Engineer: The target is Meiotic nuclear division protein 1 homolog from Cyclorrhapha: MSKRKSLSAEEKQIKLLELFHETNDVYQLKDLERIAPKEKGVVMQSVKGILQELVNNGLVQCEKISGSFYYWSFPSETLKKLQRELQEVEAKTCQLQKSIDAVQSKVQQTNNALDDHQTIETLTKEIQDLQEEKETLTKQEAKYRNDINYEEIKQKDHDAKKLLEAANRWTDNIYMIKTWCKRKFDKEERELNKAFGIPDDLDYVDTT

The starting binder is a 76-residue minibinder: MTKKEKERKKMEEFVAKQMKYAEENPDKPLPPEDFEELDIDDEEVAMEEFKILIDFLYQKKLDDLKKYGIKYYGIN

This is the structural model for those sequences.
Amino acid sequence: MSKRKSLSAEEKQIKLLELFHETNDVYQLKDLERIAPKEKGVVMQSVKGILQELVNNGLVQCEKISGSFYYWSFPSETLKKLQRELQEVEAKTCQLQKSIDAVQSKVQQTNNALDDHQTIETLTKEIQDLQEEKETLTKQEAKYRNDINYEEIKQKDHDAKKLLEAANRWTDNIYMIKTWCKRKFDKEERELNKAFGIPDDLDYVDTT
Amino acid sequence: MTKKEKERKKMEEFVAKQMKYAEENPDKPLPPEDFEELDIDDEEVAMEEFKILIDFLYQKKLDDLKKYGIKYYGIN
Repeated sequence: MSKRKSLSAEEKQIKLLELFHETNDVYQLKDLERIAPKEKGVVMQSVKGILQELVNNGLVQCEKISGSFYYWSFPSETLKKLQRELQEVEAKTCQLQKSIDAVQSKVQQTNNALDDHQTIETLTKEIQDLQEEKETLTKQEAKYRNDINYEEIKQKDHDAKKLLEAANRWTDNIYMIKTWCKRKFDKEERELNKAFGIPDDLDYVDTT
Repeated sequence: MTKKEKERKKMEEFVAKQMKYAEENPDKPLPPEDFEELDIDDEEVAMEEFKILIDFLYQKKLDDLKKYGIKYYGIN
């Protein structure tokens, strides 16, 4: 049975995201088109579309640097998404518990007032169905909590932010030299960039 | 020594000082007061030596982006 070689769109997204997290590397589209078929079974023709979906979902970052687009996955963005999903599951679980309590109160009132077994059976089944749904959501909540190494991800995010700030500080230092030359020798910025070999797209990186 | 040779030596010492400062103090900007005190009239000398310093600073930016990528899948 060879049915496991076909990947759904969701499975392709998971596989491509795994590539980013396993390699700790930054890629251009061409790199991913070369590597992902071999390493993760994501066919070359699918890579661009799946990558764009991951970027649109916030799981992969895309940045233009020196005229080229680069892609990577921020663990902090993944953590933010997982935290939001956890909060949504927790809220739904809380709302279900309130519904269970309300139905249980109705069952108690019915039992006290009447011996209507059909009504009691209907409400009892509703309670059972709600409790099963709550148990499913509770297991999902526990899975999210167990799968998240929150402190390790937080430390990686902190360290990465410091490195981006350092990169921007180097850019500030370059601009200080250019400013000195503009003032001292009355040079235009374009002329200085050419003389110093500074790329026209030298810019700060987003640290937020 | 000619004036040009004196200014080149002065610029070489300035650039070396800035590179050493940057390696020892990666968390700080280069000191603006050192640049305010710098008095070099020879444009050719200044531009040649500043290119050396700028190449060094640009490589430091690339190195930090590469370290970022290793930690967080950043850029080489």

Where does it sit?

Analyst: Mainly along the target's C-terminal helices. The binder's third helix lies against W170, I174, I177, W180 and F196, while its second helix and nearby loops reach R169, N173, M176 and K184. Every structure and binding change here is computed, not measured. Residues numbered above 150 are the target's; lower ones are the binder's unless I specify otherwise.

Engineer: Take the start as the baseline. The first trial is D27E and L30I, in a loop where D27 grazes R169 and L30 rests on N173, with a backbone hydrogen bond. What happens?

Analyst: Predicted binding holds steady, so the baseline stays. I30 keeps both contacts and reaches M176, but P32 loses M176, perhaps an even trade.

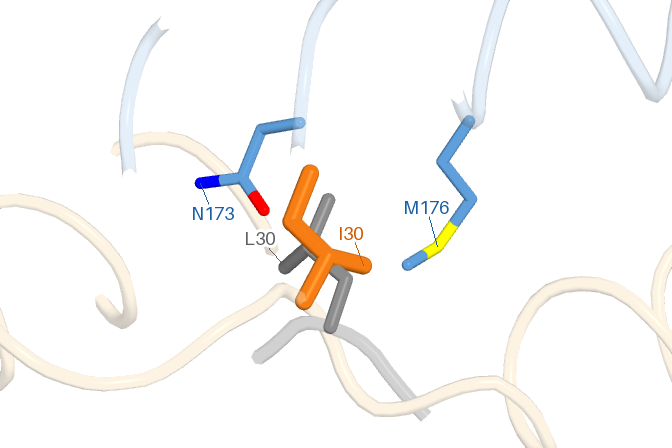
L30I beside target N173 and M176, with the old side chain gray, the new one orange and target residues blue. Each close-up shows one of several predicted models, with close polar atoms joined by dashes; the text counts only contacts that most of the models share.

Engineer: What about E43D and Y68H? In the third helix, E43 touches F185 and forms a salt bridge with K187, while Y68 meets the target's W72, F74, A160, L163 and L164.

Analyst: Binding is predicted to stay about level, and neither is kept. The shorter acid still pairs with K187, and H68 gives up only target W72, so most of the chemistry survives.

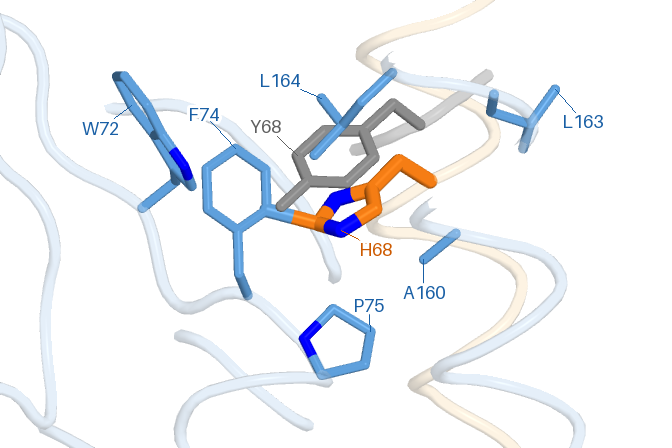
Y68H with target W72, F74, A160, L163 and L164.

Engineer: And L30A, E43L and Y68L together, at those N173, K187 and L163 contacts?

Analyst: They are predicted to weaken binding greatly and are dropped. The model cannot place this binder reliably, so contacts offer no explanation. Leucine cannot form the K187 salt bridge, but no single change can be blamed.

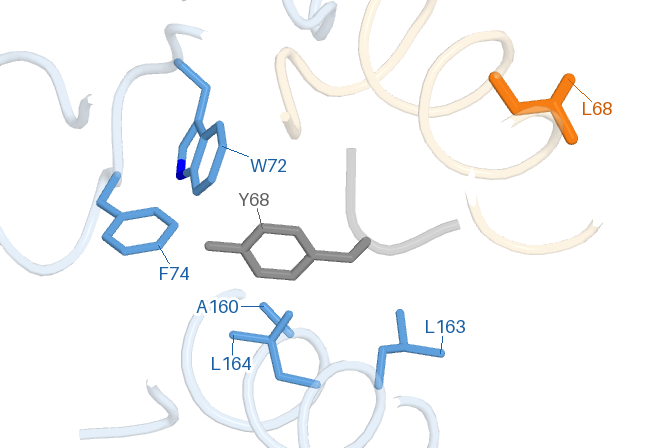
Y68L laid onto the earlier design's pose, with target F74, L163 and L164.

Engineer: Next, K51R and I75L. K51 lies against F196 and hydrogen-bonds to its backbone; I75, in the tail, has no steady partner.

Analyst: Predicted binding is essentially unchanged, as is the baseline. R51 adds a hydrogen bond to the A195 backbone and L75 touches K156, but these peripheral contacts apparently add little.

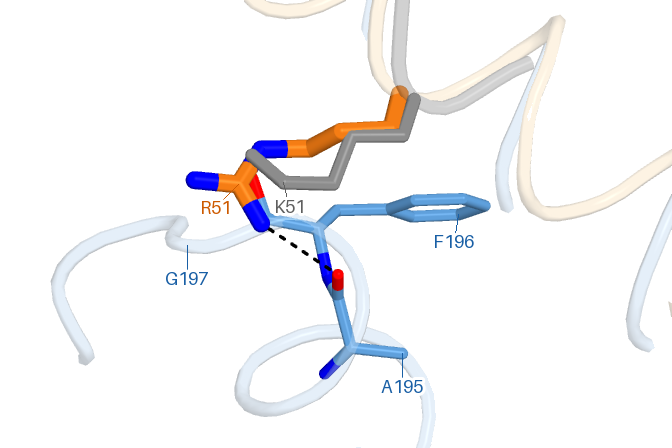
K51R near target A195 and F196.

Engineer: How do L57V and D64L fare? In the third helix, L57 contacts W170, N173 and I174, and D64 hydrogen-bonds to W170.

Analyst: The pair is predicted to weaken binding and is set aside. V57 no longer reaches N173, L64 swaps the hydrogen bond for contact with A166 and A167, and K61 loses A167 and L202. Looser packing around W170 may be responsible.

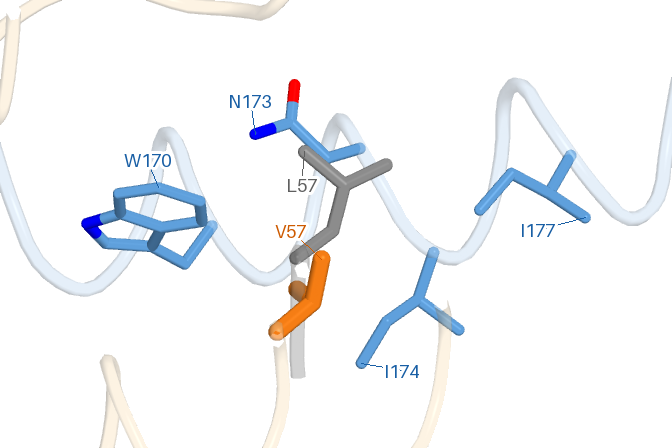
L57V among target W170, N173 and I174.

Engineer: Then D39Y and D64N? D39 forms a salt bridge with K184 from a loop, and D64 has that W170 bond.

Analyst: There is no real predicted difference, so the baseline stands. Y39 only brushes K184, and N64 sits against A167 without the W170 bond. Neither original interaction looks essential, possibly because D41 still pairs with K184 and other residues cover W170.

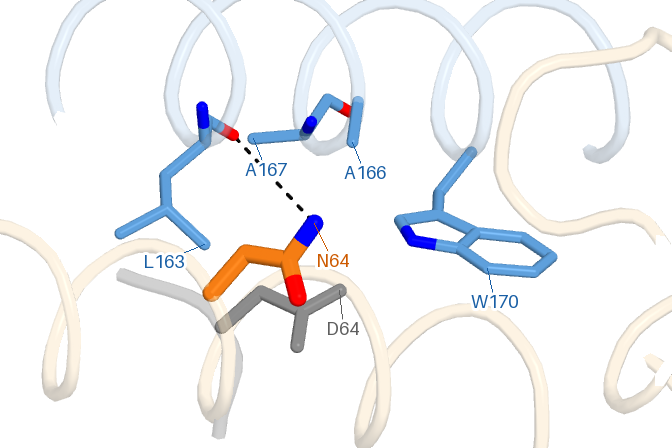
D64N near target A167 and W170.

Engineer: What of Y21F and Y58L? Y21, in the first helix, has no steady target contact; Y58, in the third, touches I174, P199 and L202.

Analyst: These are predicted to strengthen binding, and both enter the baseline. F21 stays off the target, L58 centres on I174, and K51 loses its backbone hydrogen bond. A smaller hydrophobic side chain may fit better at 58, though F21 could contribute through the binder's own fold.

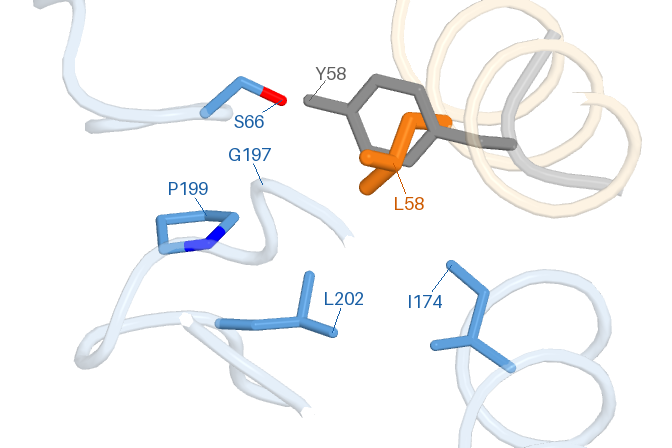
Y58L with target I174, P199 and L202.

Engineer: Now I40V, L62E and Y72F. Loop residue I40 skims W180, K184 and F185. In this baseline, L62 touches the target's I65 and Y70, and Y72 touches D157 and A160.

Analyst: The trio is predicted to strengthen binding and becomes the baseline. V40 remains marginal, E62 and F72 have no steady partners, and I54 gains I174. The helix may seat better with fewer outlying contacts, but the cause is unclear.

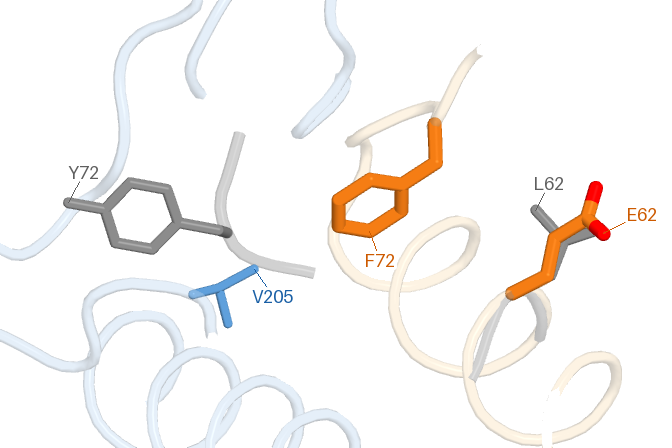
Y72F and L62E near target V205, with the old binder laid onto the new pose.

Engineer: Does anything shift with A22V and P29W? A22 rests on W170 from the first helix, and loop residue P29 on R169.

Analyst: Predicted binding is much the same, so neither carries forward. V22 keeps W170, and W29 keeps R169 and adds a hydrogen bond to D172. I54 loses I174, which may offset that.

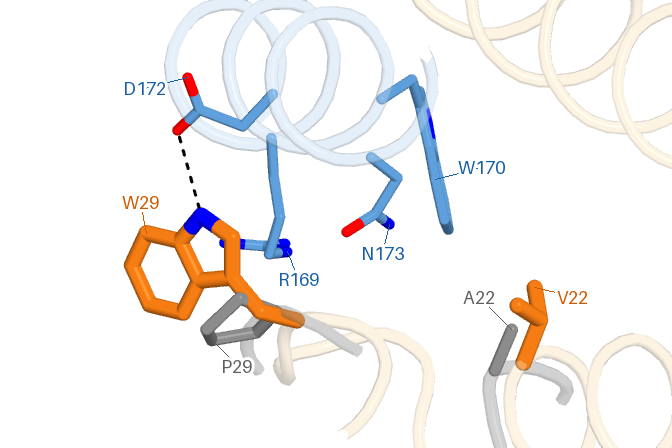
P29W and A22V with target R169, W170 and D172.

Engineer: Consider D41N, L58F and F72I. D41 pairs with K184, L58 here touches I174 and P199, and F72 has no steady contact.

Analyst: Together they are predicted to weaken binding and are discarded. N41 reduces the salt bridge to a hydrogen bond, and I72 reaches the target's F74, P75 and A160. F58 adds I198 and L202, but I54 loses I174 and K61 loses L202, so the ring may displace its neighbours.

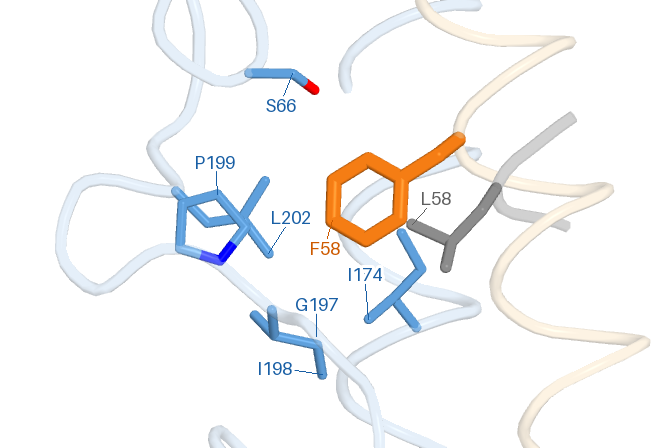
L58F among target I174, I198, P199 and L202.

Engineer: Suppose L58F, at that I174 contact, comes with P32L instead, where the second helix meets M176?

Analyst: This too is predicted to weaken binding, leaving the baseline in place. L32 keeps M176, while I54 and K61 suffer the same losses. The repetition points toward F58, though it is not isolated.

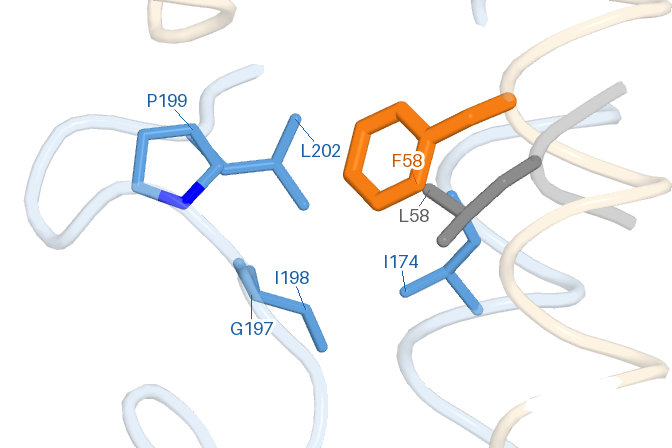
L58F beside target I174, I198 and L202.

Engineer: And D27V with F35V? D27 grazes R169; F35, in the second helix, covers M176, I177 and W180.

Analyst: They are predicted to weaken binding, so both go. V35 falls short of I177, V27 touches K162, and P26 loses its backbone hydrogen bond to R169. The hydrophobic patch probably needs more bulk than valine offers, although the loop change may also matter.

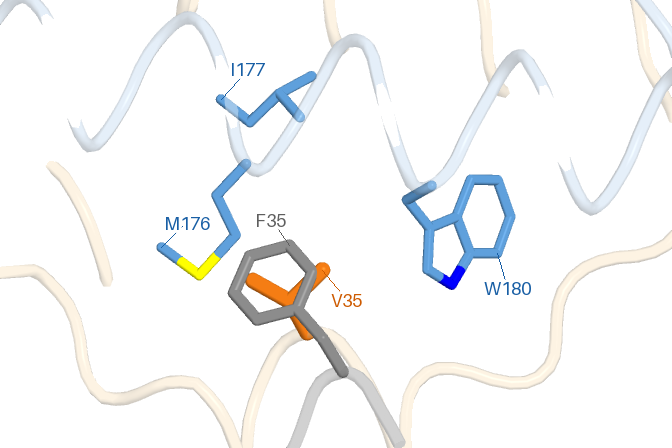
F35V against target M176, I177 and W180.

Engineer: What follows from L38I, V40I and I54H? L38 rests on W180, V40 skims it, and I54 sits among I174, I177, F196 and I198.

Analyst: These are predicted to weaken binding sharply and are rejected. I38 keeps W180 and I40 stays marginal, but H54 loses I177 and I198. A polar ring in this hydrophobic pocket is the likeliest cause.

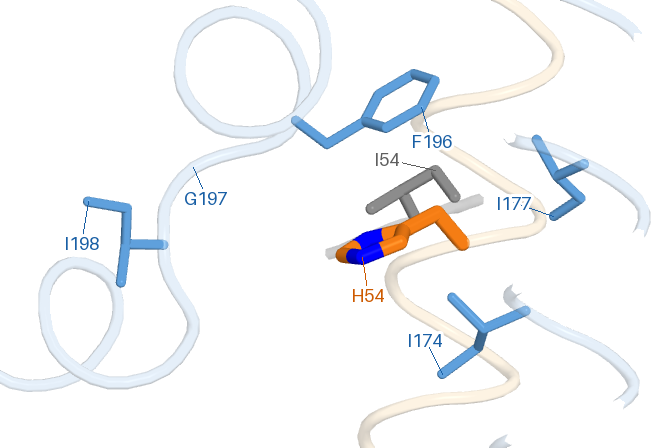
I54H among target I174, I177, F196 and I198.

Engineer: How about L58F with D64L? L58 touches I174 and P199; D64 touches L163 and hydrogen-bonds to W170.

Analyst: The combination is predicted to weaken binding greatly, and the baseline remains. F58 again coincides with the I54 and K61 losses, and L64 trades W170 for A166. Since N64 is tolerated without the W170 bond, leucine's shape or lack of polarity may be the added problem.

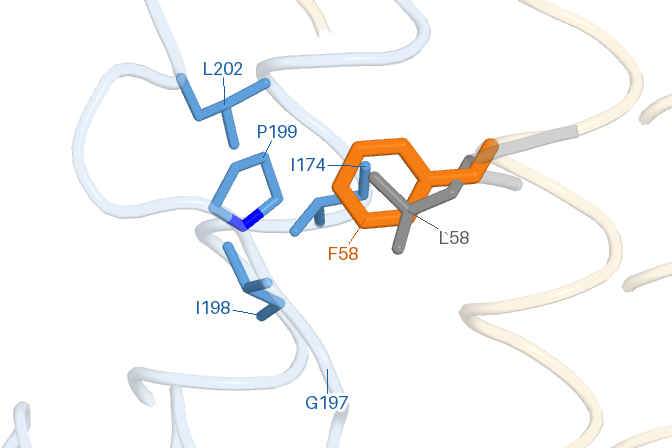
L58F near target I174, P199 and L202.

Engineer: Next come P29N and Y68A. P29 lies on R169, and Y68 on the target's F74, A160, L163 and L164.

Analyst: They are predicted to strengthen binding, and both join the baseline. N29 keeps R169 and hydrogen-bonds to D172, A68 keeps L163 and L164, and L65 gains V205. Alanine may let the helix settle closer. W29 also bonds to D172 without a net gain, so that bond alone may not explain it.

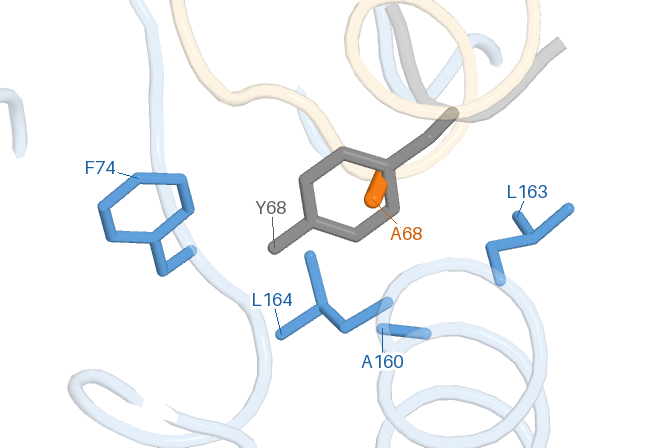
Y68A with target F74, A160, L163 and L164.

Engineer: What about F50M, L53Y and L65A along the third helix? F50 contacts I177, W180, C181 and F196; L53 touches I177; L65 touches A167 and V205.

Analyst: The set is predicted to weaken binding and is not kept. Y53 retains I177, but M50 loses C181 and A65 loses both partners. Reduced hydrophobic packing at either site could account for it.

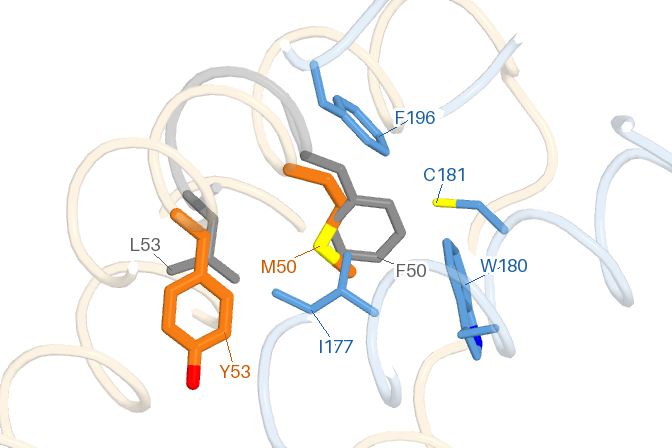
F50M and L53Y with target I177, W180, C181 and F196.

Engineer: And A22R with L58E, where A22 touches W170 and L58 touches I174?

Analyst: These are predicted to weaken binding severely, so they are dropped. R22 has no steady contact, E58 shifts to W170, and both L57 and I54 lose partners. Charges at these nonpolar contacts probably unseat the helix.

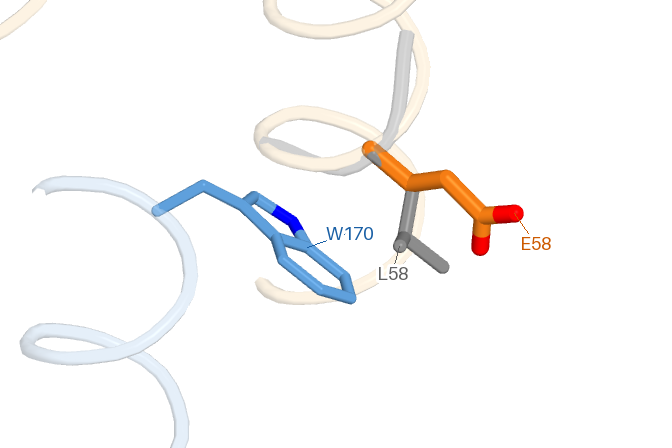
L58E near target W170, with the old binder laid onto the new pose.

Engineer: Then L30A and V40H? L30 has its N173 contacts, and V40 skims W180, K184 and F185.

Analyst: Predicted binding hardly moves, and the baseline stays. A30 loses side-chain contact but keeps the backbone hydrogen bond to N173, and H40 remains marginal. That tolerance suggests E43L or Y68L matters more in the earlier triple change containing L30A.

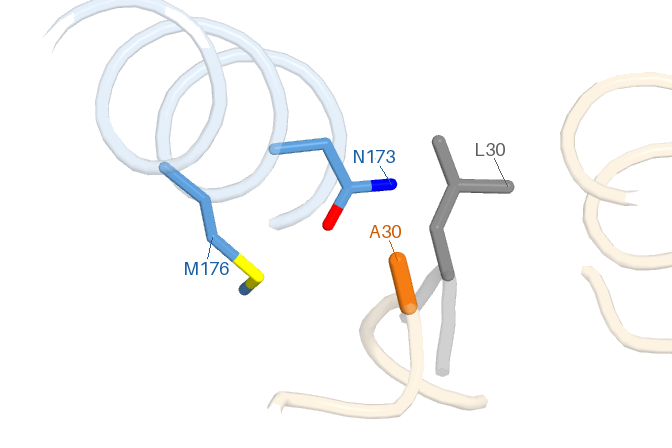
L30A beside target N173 and M176.

Engineer: Which design is best overall?

Analyst: The one carrying Y21F, P29N, I40V, Y58L, L62E, Y68A and Y72F: MTKKEKERKKMEEFVAKQMKFAEENPDKNLPPEDFEELDVDDEEVAMEEFKILIDFLLQKKEDDLKKAGIKFYGIN

It is predicted to bind far more strongly than the start, with a confidently modelled interface.

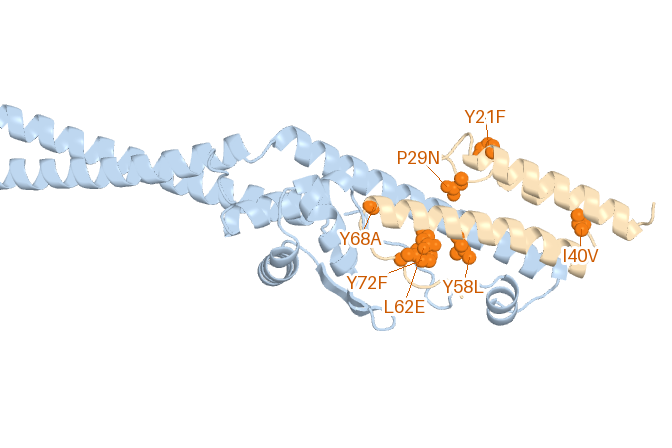
The final complex, with the target pale blue, the binder pale orange and side chains that differ from the start as orange spheres.

Engineer: So what does this target want from a binder?

Analyst: The predictions favor a continuous hydrophobic face: aromatic F35 and F50 around I177 and W180, and aliphatic I54, L57 and L58 around I174, with L65 reaching A167 and V205. At the edges, they favor keeping acids near K184 and K187, a polar residue at 64 and the backbone bond from 30 to N173. Asparagine at 29 with alanine at 68 is favored as a pair.

Since changes come in groups, individual assignments remain inferences. The patterns to avoid are a polar ring at 54, phenylalanine or a charge at 58, leucine at 64, and trimming 35, 50, 57 or 65. Extra peripheral contacts seem to matter less than a well-seated central helix.